# Mutations in a nanobody designed against ribose-5-phosphate isomerase B

Target, ribose-5-phosphate isomerase B: MLFFANDHAGVKLKNVLLQYCLDNHIEHSDLGVSSDSKVDYPDVADLLCKEISLEKESKGILICGSGIGMSIAANRYGHIRAALCLNPYMSILSRKHNDANVLCLGERLIGNEIAIAIVESFLYTDFEGDRHIQRVAKLSGNI

Starting nanobody, numbered sequentially along the chain: QVQLQESGGGLVQPGGSLRLSCAASGTTIANRFVGWYRQAPGKERELVASIFSGGITIYAESVEGRFTISRDNVKNTLYLQMNSLKPEDTAMYYCRDLRTKSWGQGTQVTVSS

The two are predicted to dock like this:
Amino acid sequence: MLFFANDHAGVKLKNVLLQYCLDNHIEHSDLGVSSDSKVDYPDVADLLCKEISLEKESKGILICGSGIGMSIAANRYGHIRAALCLNPYMSILSRKHNDANVLCLGERLIGNEIAIAIVESFLYTDFEGDRHIQRVAKLSGNI
Amino acid sequence: QVQLQESGGGLVQPGGSLRLSCAASGTTIANRFVGWYRQAPGKERELVASIFSGGITIYAESVEGRFTISRDNVKNTLYLQMNSLKPEDTAMYYCRDLRTKSWGQGTQVTVSS
């Protein structure tokens, strides 16, 4: 399952990505918020991070103006590995090396075609495992 | 079922050029997430270049500026134009549908004086 959540600054980009999911038959769930809703980004991040399950291998996409606050907030959770990505190369590496399960995007920082490429990289790049397994496991300790 | 068939490999001198082709059948290649990988002897497969469904392209650092990925929706074919070839570009080259993770059978490229 792929979850989406956004603050007021990420509504347009979320809608572009939701349409991409519909066009490509990608199962997804939109957790909000709708246009013009004023919400605090930590509350949006909390909503999405609570839906993410390591057992079910669910993934999430958090969208705000820059993506930075979403990344900070989401990484407070021990089961979350949130990556702020500005290009497809970052998204590929976040999956291959860091086993990221949450993608953070900034609507004001990236265009629609770049955002789609980042999301495709995130969805379809496998974690490499090997030497990265032990390193990633340390991220969940003492949060 | 997507079937991918590479061609265009061969022996070439350093500084030379080759154009690889990947013919797709069982689907159209337009608007697909597709790319080229390579595997040198004793090494892991590595990404060379990709085209995303929206048309954005990416390249491995080692080939950027020398290689160009493209597709022809009429011929239903993915291409890799390889210029300024180096001995380290010697590998088996594969095309791949990155969403379905389907592989072609590969075409050998050998760069040697």

All structures and binding outcomes described here are computational predictions rather than assay results.

## 1. Y59R

Y59R leaves predicted affinity for the target about as it is. Binder Tyr59, in CDR2, forms a backbone hydrogen bond to target Tyr89, and Arg59 does the same. A main-chain contact need not depend on the side chain, which may explain the tolerance. The starting design remains the running best.

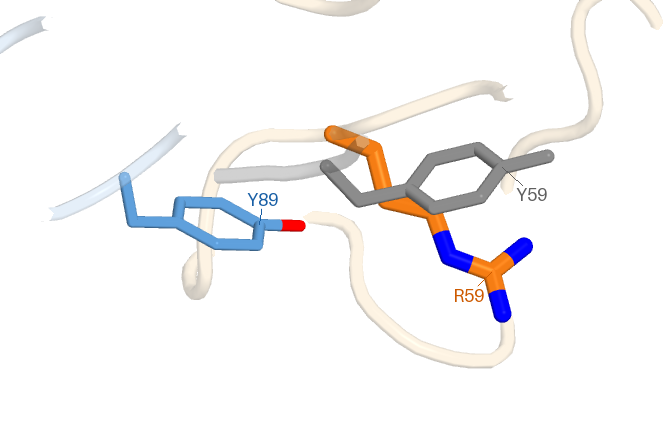
Y59R beside target Tyr89, with the old side chain in gray, the new one in orange and the target residue in blue. The close-ups each come from a single predicted structure, whose polar contacts are dashed; the text follows the consensus of the predictions, so the two can differ.

## 2. F33K

Introducing F33K into the binder sharply lowers its predicted affinity. Phe33, in CDR1, rests against Glu120 and Tyr124 on a target helix, whereas the Lys33 variant cannot be placed reliably on the target. Lysine could in principle pair with Glu120, but its flexible, charged chain appears to be a poor substitute for a flat ring. Phe33 stays.

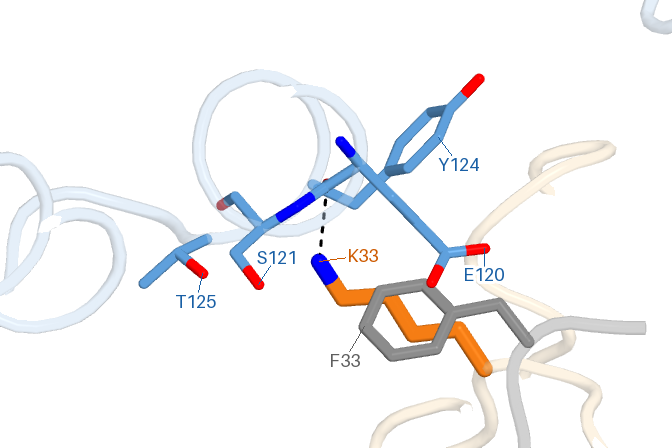
F33K with target Glu120, Ser121, Tyr124 and Thr125.

## 3. I58S

Introduced into this binder, I58S is a predicted setback for binding. Ile58, in CDR2, lies against target Pro88 and Tyr89, while the small, polar serine makes no lasting contact. Binder Ile56 also loses target Ala117, and the backbone hydrogen bond from binder Tyr59 disappears. Removing nonpolar bulk probably loosens this part of the interface, and the mutation is discarded.

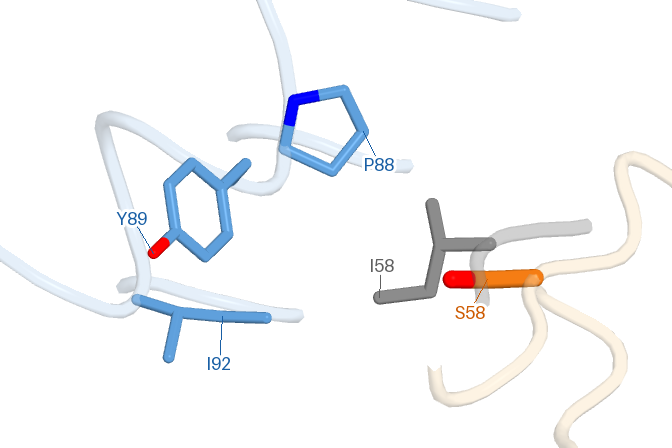
I58S with target Pro88, Tyr89 and Ile92.

## 4. K101H

Compared with the running best, the K101H variant is predicted to bind more weakly. Lys101, in CDR3, forms a salt bridge with Asp126 in a target loop. His101 only grazes that residue and target Tyr124. Histidine is shorter and mostly uncharged at neutral pH, so the lost ion pair is the likely cause. Lys101 is retained.

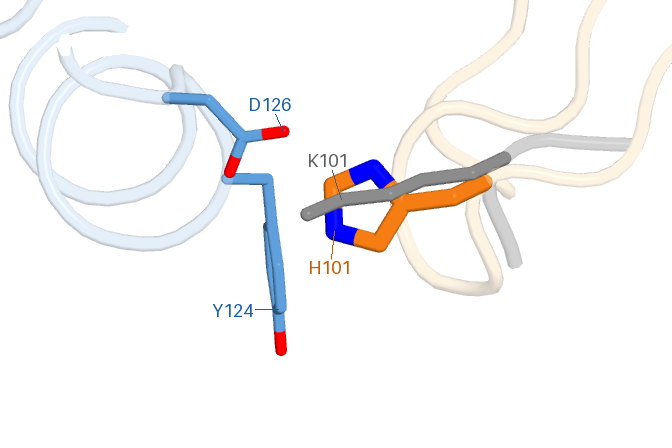
K101H with target Tyr124 and Asp126.

## 5. I58L

With I58L, predicted binding holds roughly steady. Leu58 trades isoleucine's contacts with target Pro88 and Tyr89 for a light touch on Pro88 and Ile92, and binder Tyr59 again loses its backbone hydrogen bond. Set beside the serine result, this suggests that nonpolar bulk at position 58 matters more than the exact fit or that neighboring bond. The running best keeps Ile58.

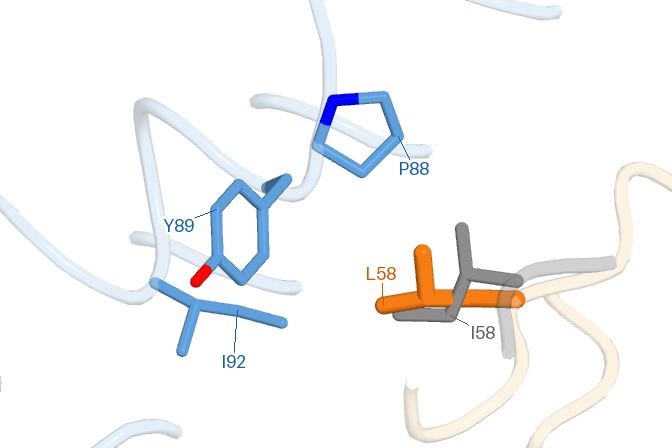
I58L with target Pro88, Tyr89 and Ile92.

## 6. L98E

The L98E mutation improves predicted affinity for the target. In CDR3, both the original leucine and the new glutamate only brush target Tyr124, and binder Arg99 gives up a hydrogen bond to the side chain of target Asn24. These contacts do not explain the gain. The variant becomes the running best.

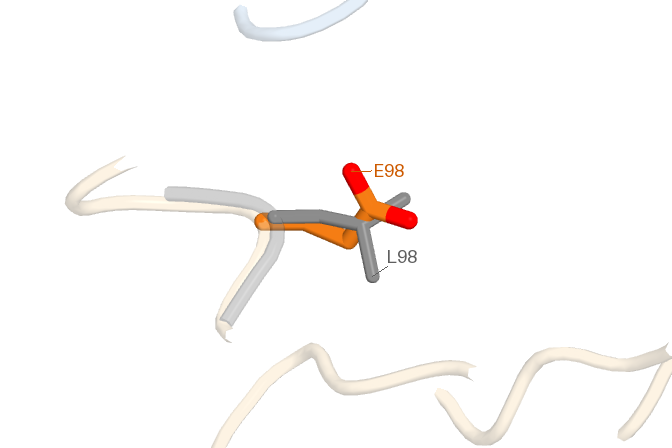
L98E, with no target residue close enough to be drawn.

## 7. F33V

Introducing F33V lowers the binder's predicted affinity. Val33 still meets target Glu120 and Tyr124, as Phe33 does. Valine is nonpolar but much smaller, so it presumably covers the same residues less fully than a ring. The mutation is not carried forward.

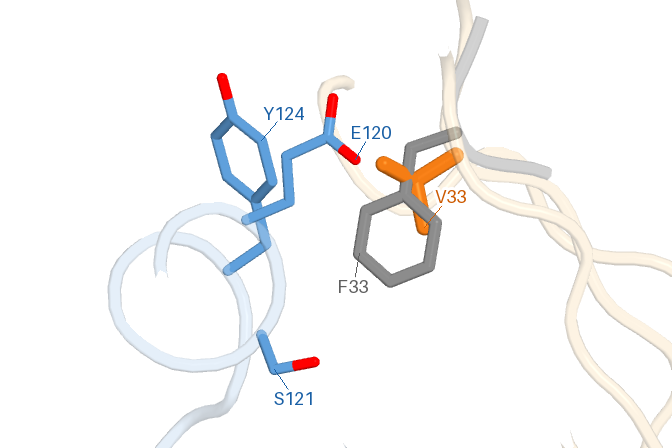
F33V with target Glu120, Ser121 and Tyr124.

## 8. F33N

In this binder, F33N is a major setback for predicted binding. Asn33 keeps phenylalanine's contact with target Glu120 but loses the one with Tyr124, and added packing between binder Lys101 and target Asp126 does not compensate. A short, polar amide seems to offer too little surface for the target's tyrosine ring. Phe33 stays.

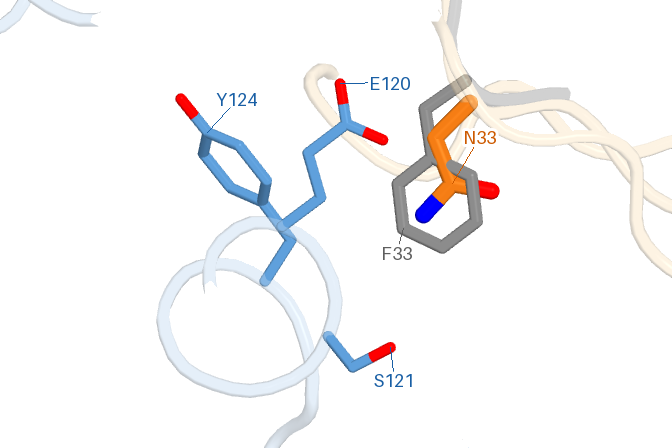
F33N with target Glu120, Ser121 and Tyr124.

## 9. I56V

The I56V variant and the running best are predicted to bind about equally. Like Ile56, the valine in CDR2 sits against target Glu113, Ile114 and Ala117, and binder Arg99 regains its hydrogen bond to the side chain of target Asn24. Both residues are branched and nonpolar, and the extra carbon of isoleucine appears dispensable. The running best is unchanged.

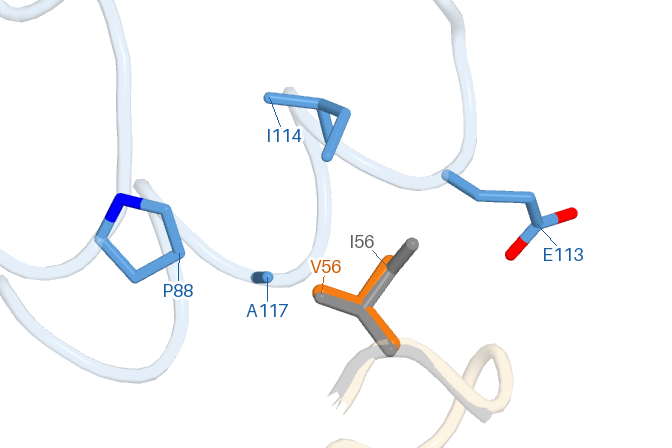
I56V with target Pro88, Glu113, Ile114 and Ala117.

## 10. G54K

With G54K, predicted binding improves. Gly54, in CDR2, has no side chain and scarcely reaches target Glu113, whereas Lys54 lies against both Glu113 and Ile116. Its hydrocarbon stem probably adds useful packing, and its positive charge may suit the glutamate, although no salt bridge is modelled. The gain comes despite loss of the backbone hydrogen bond from binder Tyr59. The running best now carries L98E and G54K.

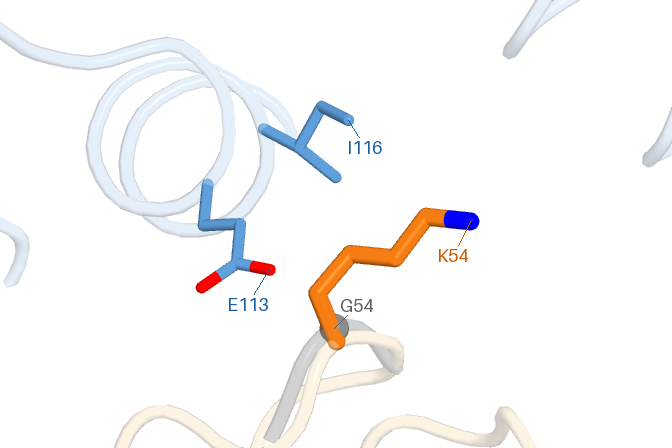
G54K with target Glu113 and Ile116.

## 11. F33A

F33A greatly weakens predicted affinity for the target. It reduces the ring that covers target Glu120 and Tyr124 to a methyl group, and no dependable bound arrangement emerges. That valine fares less badly fits the inference that this position needs substantial nonpolar surface. The mutation is discarded.

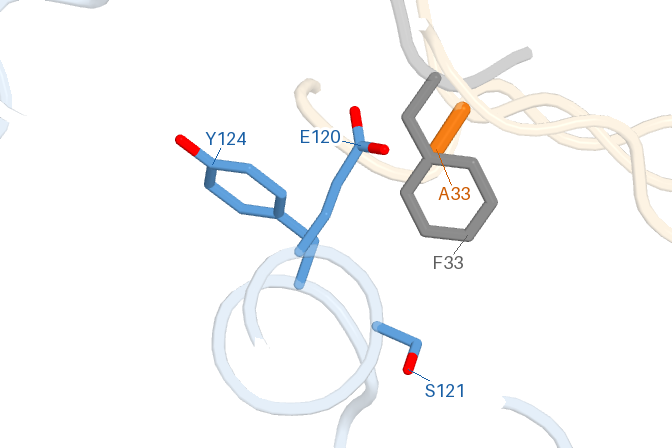
F33A with target Glu120, Ser121 and Tyr124.

## 12. F33V

Introducing F33V, this time alongside Lys54, again lowers predicted affinity. Val33 preserves the contacts with target Glu120 and Tyr124, but the binder shifts on the target. Binder Phe52 leaves target Pro88 and Ala117 for Tyr124, and binder Lys54 loses target Glu113. Binder Ile56 and Ile58 pick up target Pro88 and Ile92, respectively. The ring at position 33 may therefore help hold CDR2 in place, and Phe33 is retained.

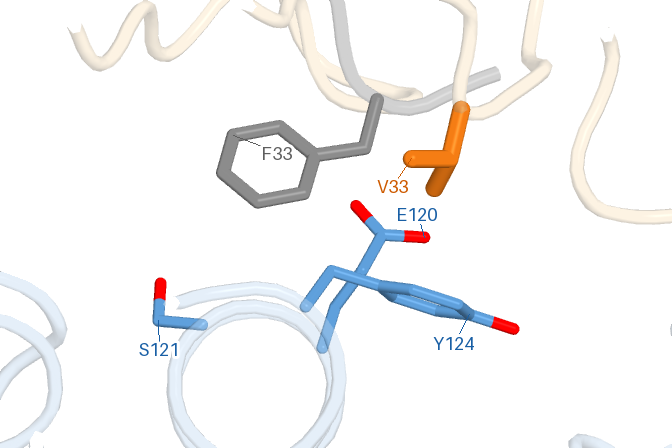
F33V with target Glu120, Ser121 and Tyr124.

## 13. F33Y

Introduced into the running best, F33Y is a predicted improvement for binding. Tyr33 keeps phenylalanine's contacts with target Glu120 and Tyr124 and adds Ser121. The benefit plausibly comes from preserving the ring while extending its reach with a hydroxyl, though no new hydrogen bond is modelled. F33Y joins L98E and G54K in the running best.

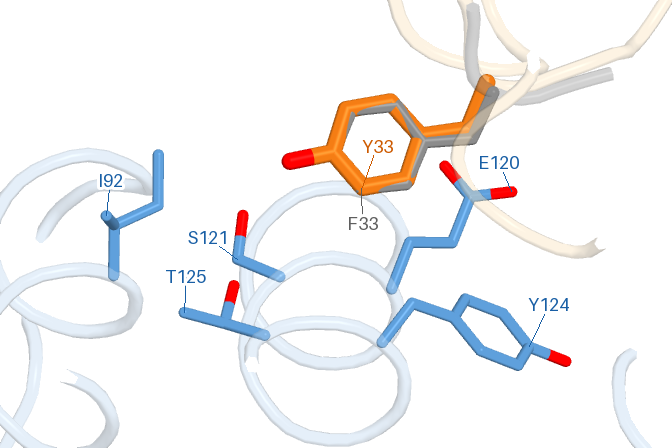
F33Y with target Ile92, Glu120, Ser121, Tyr124 and Thr125.

## 14. V34M

Against the running best, the V34M variant is predicted to bind about the same. Although position 34 adjoins Tyr33 in CDR1, neither valine nor methionine makes a persistent contact with the target, consistent with the neutral result. Val34 stays.

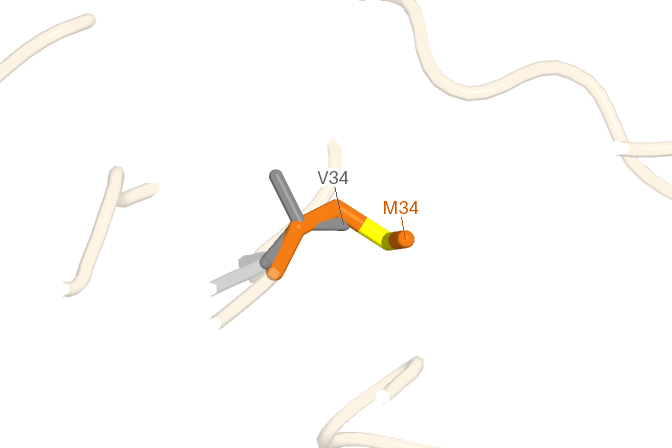
V34M, with no target residue close enough to be drawn.

## 15. F52W

With F52W, predicted binding worsens severely. Phe52, in CDR2, nestles among target Pro88, Ala117, Glu120 and Ser121, while the Trp52 variant yields no trustworthy placement. The larger double ring of tryptophan probably overfills a space that accommodates phenylalanine. The mutation is discarded.

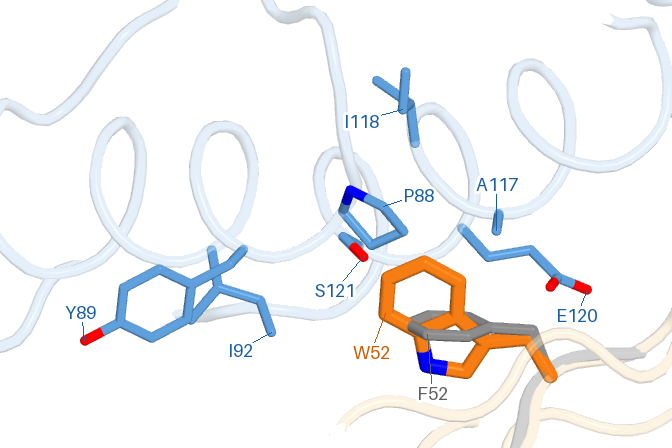
F52W laid onto the earlier design's pose, with target Pro88, Tyr89, Ile92, Ala117, Ile118, Glu120 and Ser121.

## 16. T28S

T28S leaves predicted affinity essentially unchanged. It removes one methyl group from a CDR1 position where neither residue engages the target consistently, so the interface has little to gain or lose. Thr28 is retained.

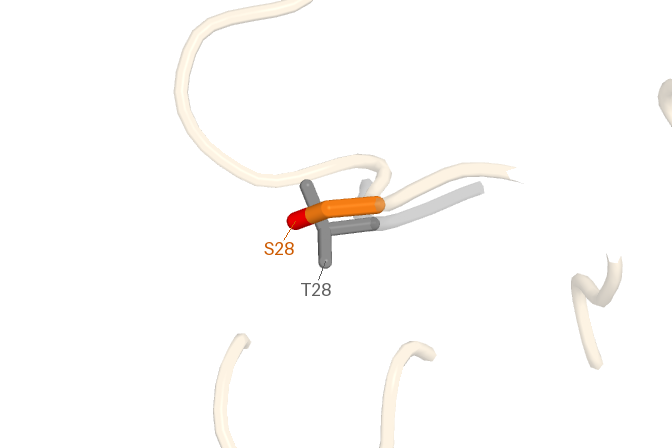
T28S, with no target residue close enough to be drawn.

## Final design and what the target favors

The best design overall carries F33Y, G54K and L98E. It is predicted to bind far better than the starting nanobody, and its interface is modelled with confidence.

Final sequence: QVQLQESGGGLVQPGGSLRLSCAASGTTIANRYVGWYRQAPGKERELVASIFSKGITIYAESVEGRFTISRDNVKNTLYLQMNSLKPEDTAMYYCRDERTKSWGQGTQVTVSS

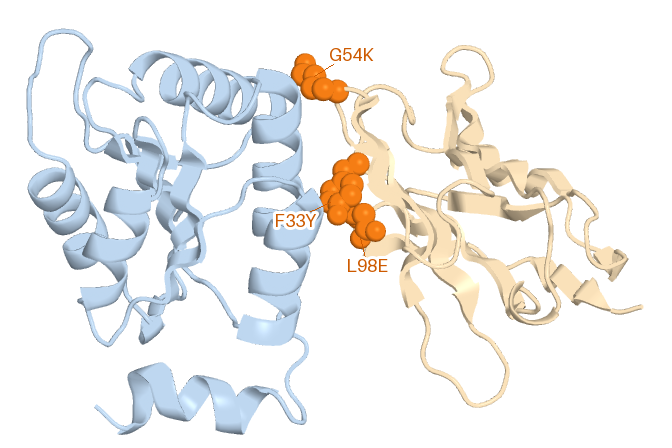
The whole final complex, with the target in pale blue, the binder in pale orange and the side chains that differ from the start as orange spheres.

The predictions favor a binder that covers the helical target surface from Glu113 to Tyr124, together with nearby Pro88, using two aromatic side chains. Binder position 33 does best with tyrosine, followed by phenylalanine, against target Glu120, Ser121 and Tyr124. Position 52 favors phenylalanine over tryptophan in the space bounded by target Pro88, Ala117, Glu120 and Ser121.

Beside these rings, aliphatic side chains are favored: isoleucine or valine at binder position 56, against target Glu113, Ile114 and Ala117, and isoleucine or leucine at 58, near target Pro88. Lysine suits position 54, where it reaches target Glu113 and Ile116, and position 101, where it pairs with target Asp126 and hydrogen-bonds to the backbone of Tyr124. Glutamate is preferred to leucine at 98, for reasons the contacts leave open.

The final model also has hydrogen bonds from binder Ser53 to target Glu120, and from binder Arg99 to target Tyr124 and the Asn24 backbone, but neither binder position is tested by mutation. The substitutions at binder positions 28, 34 and 59 make little predicted difference. The changes the predictions disfavor are removing the ring at 33, enlarging the ring at 52, placing a small polar residue at 58 and giving up the salt bridge at 101.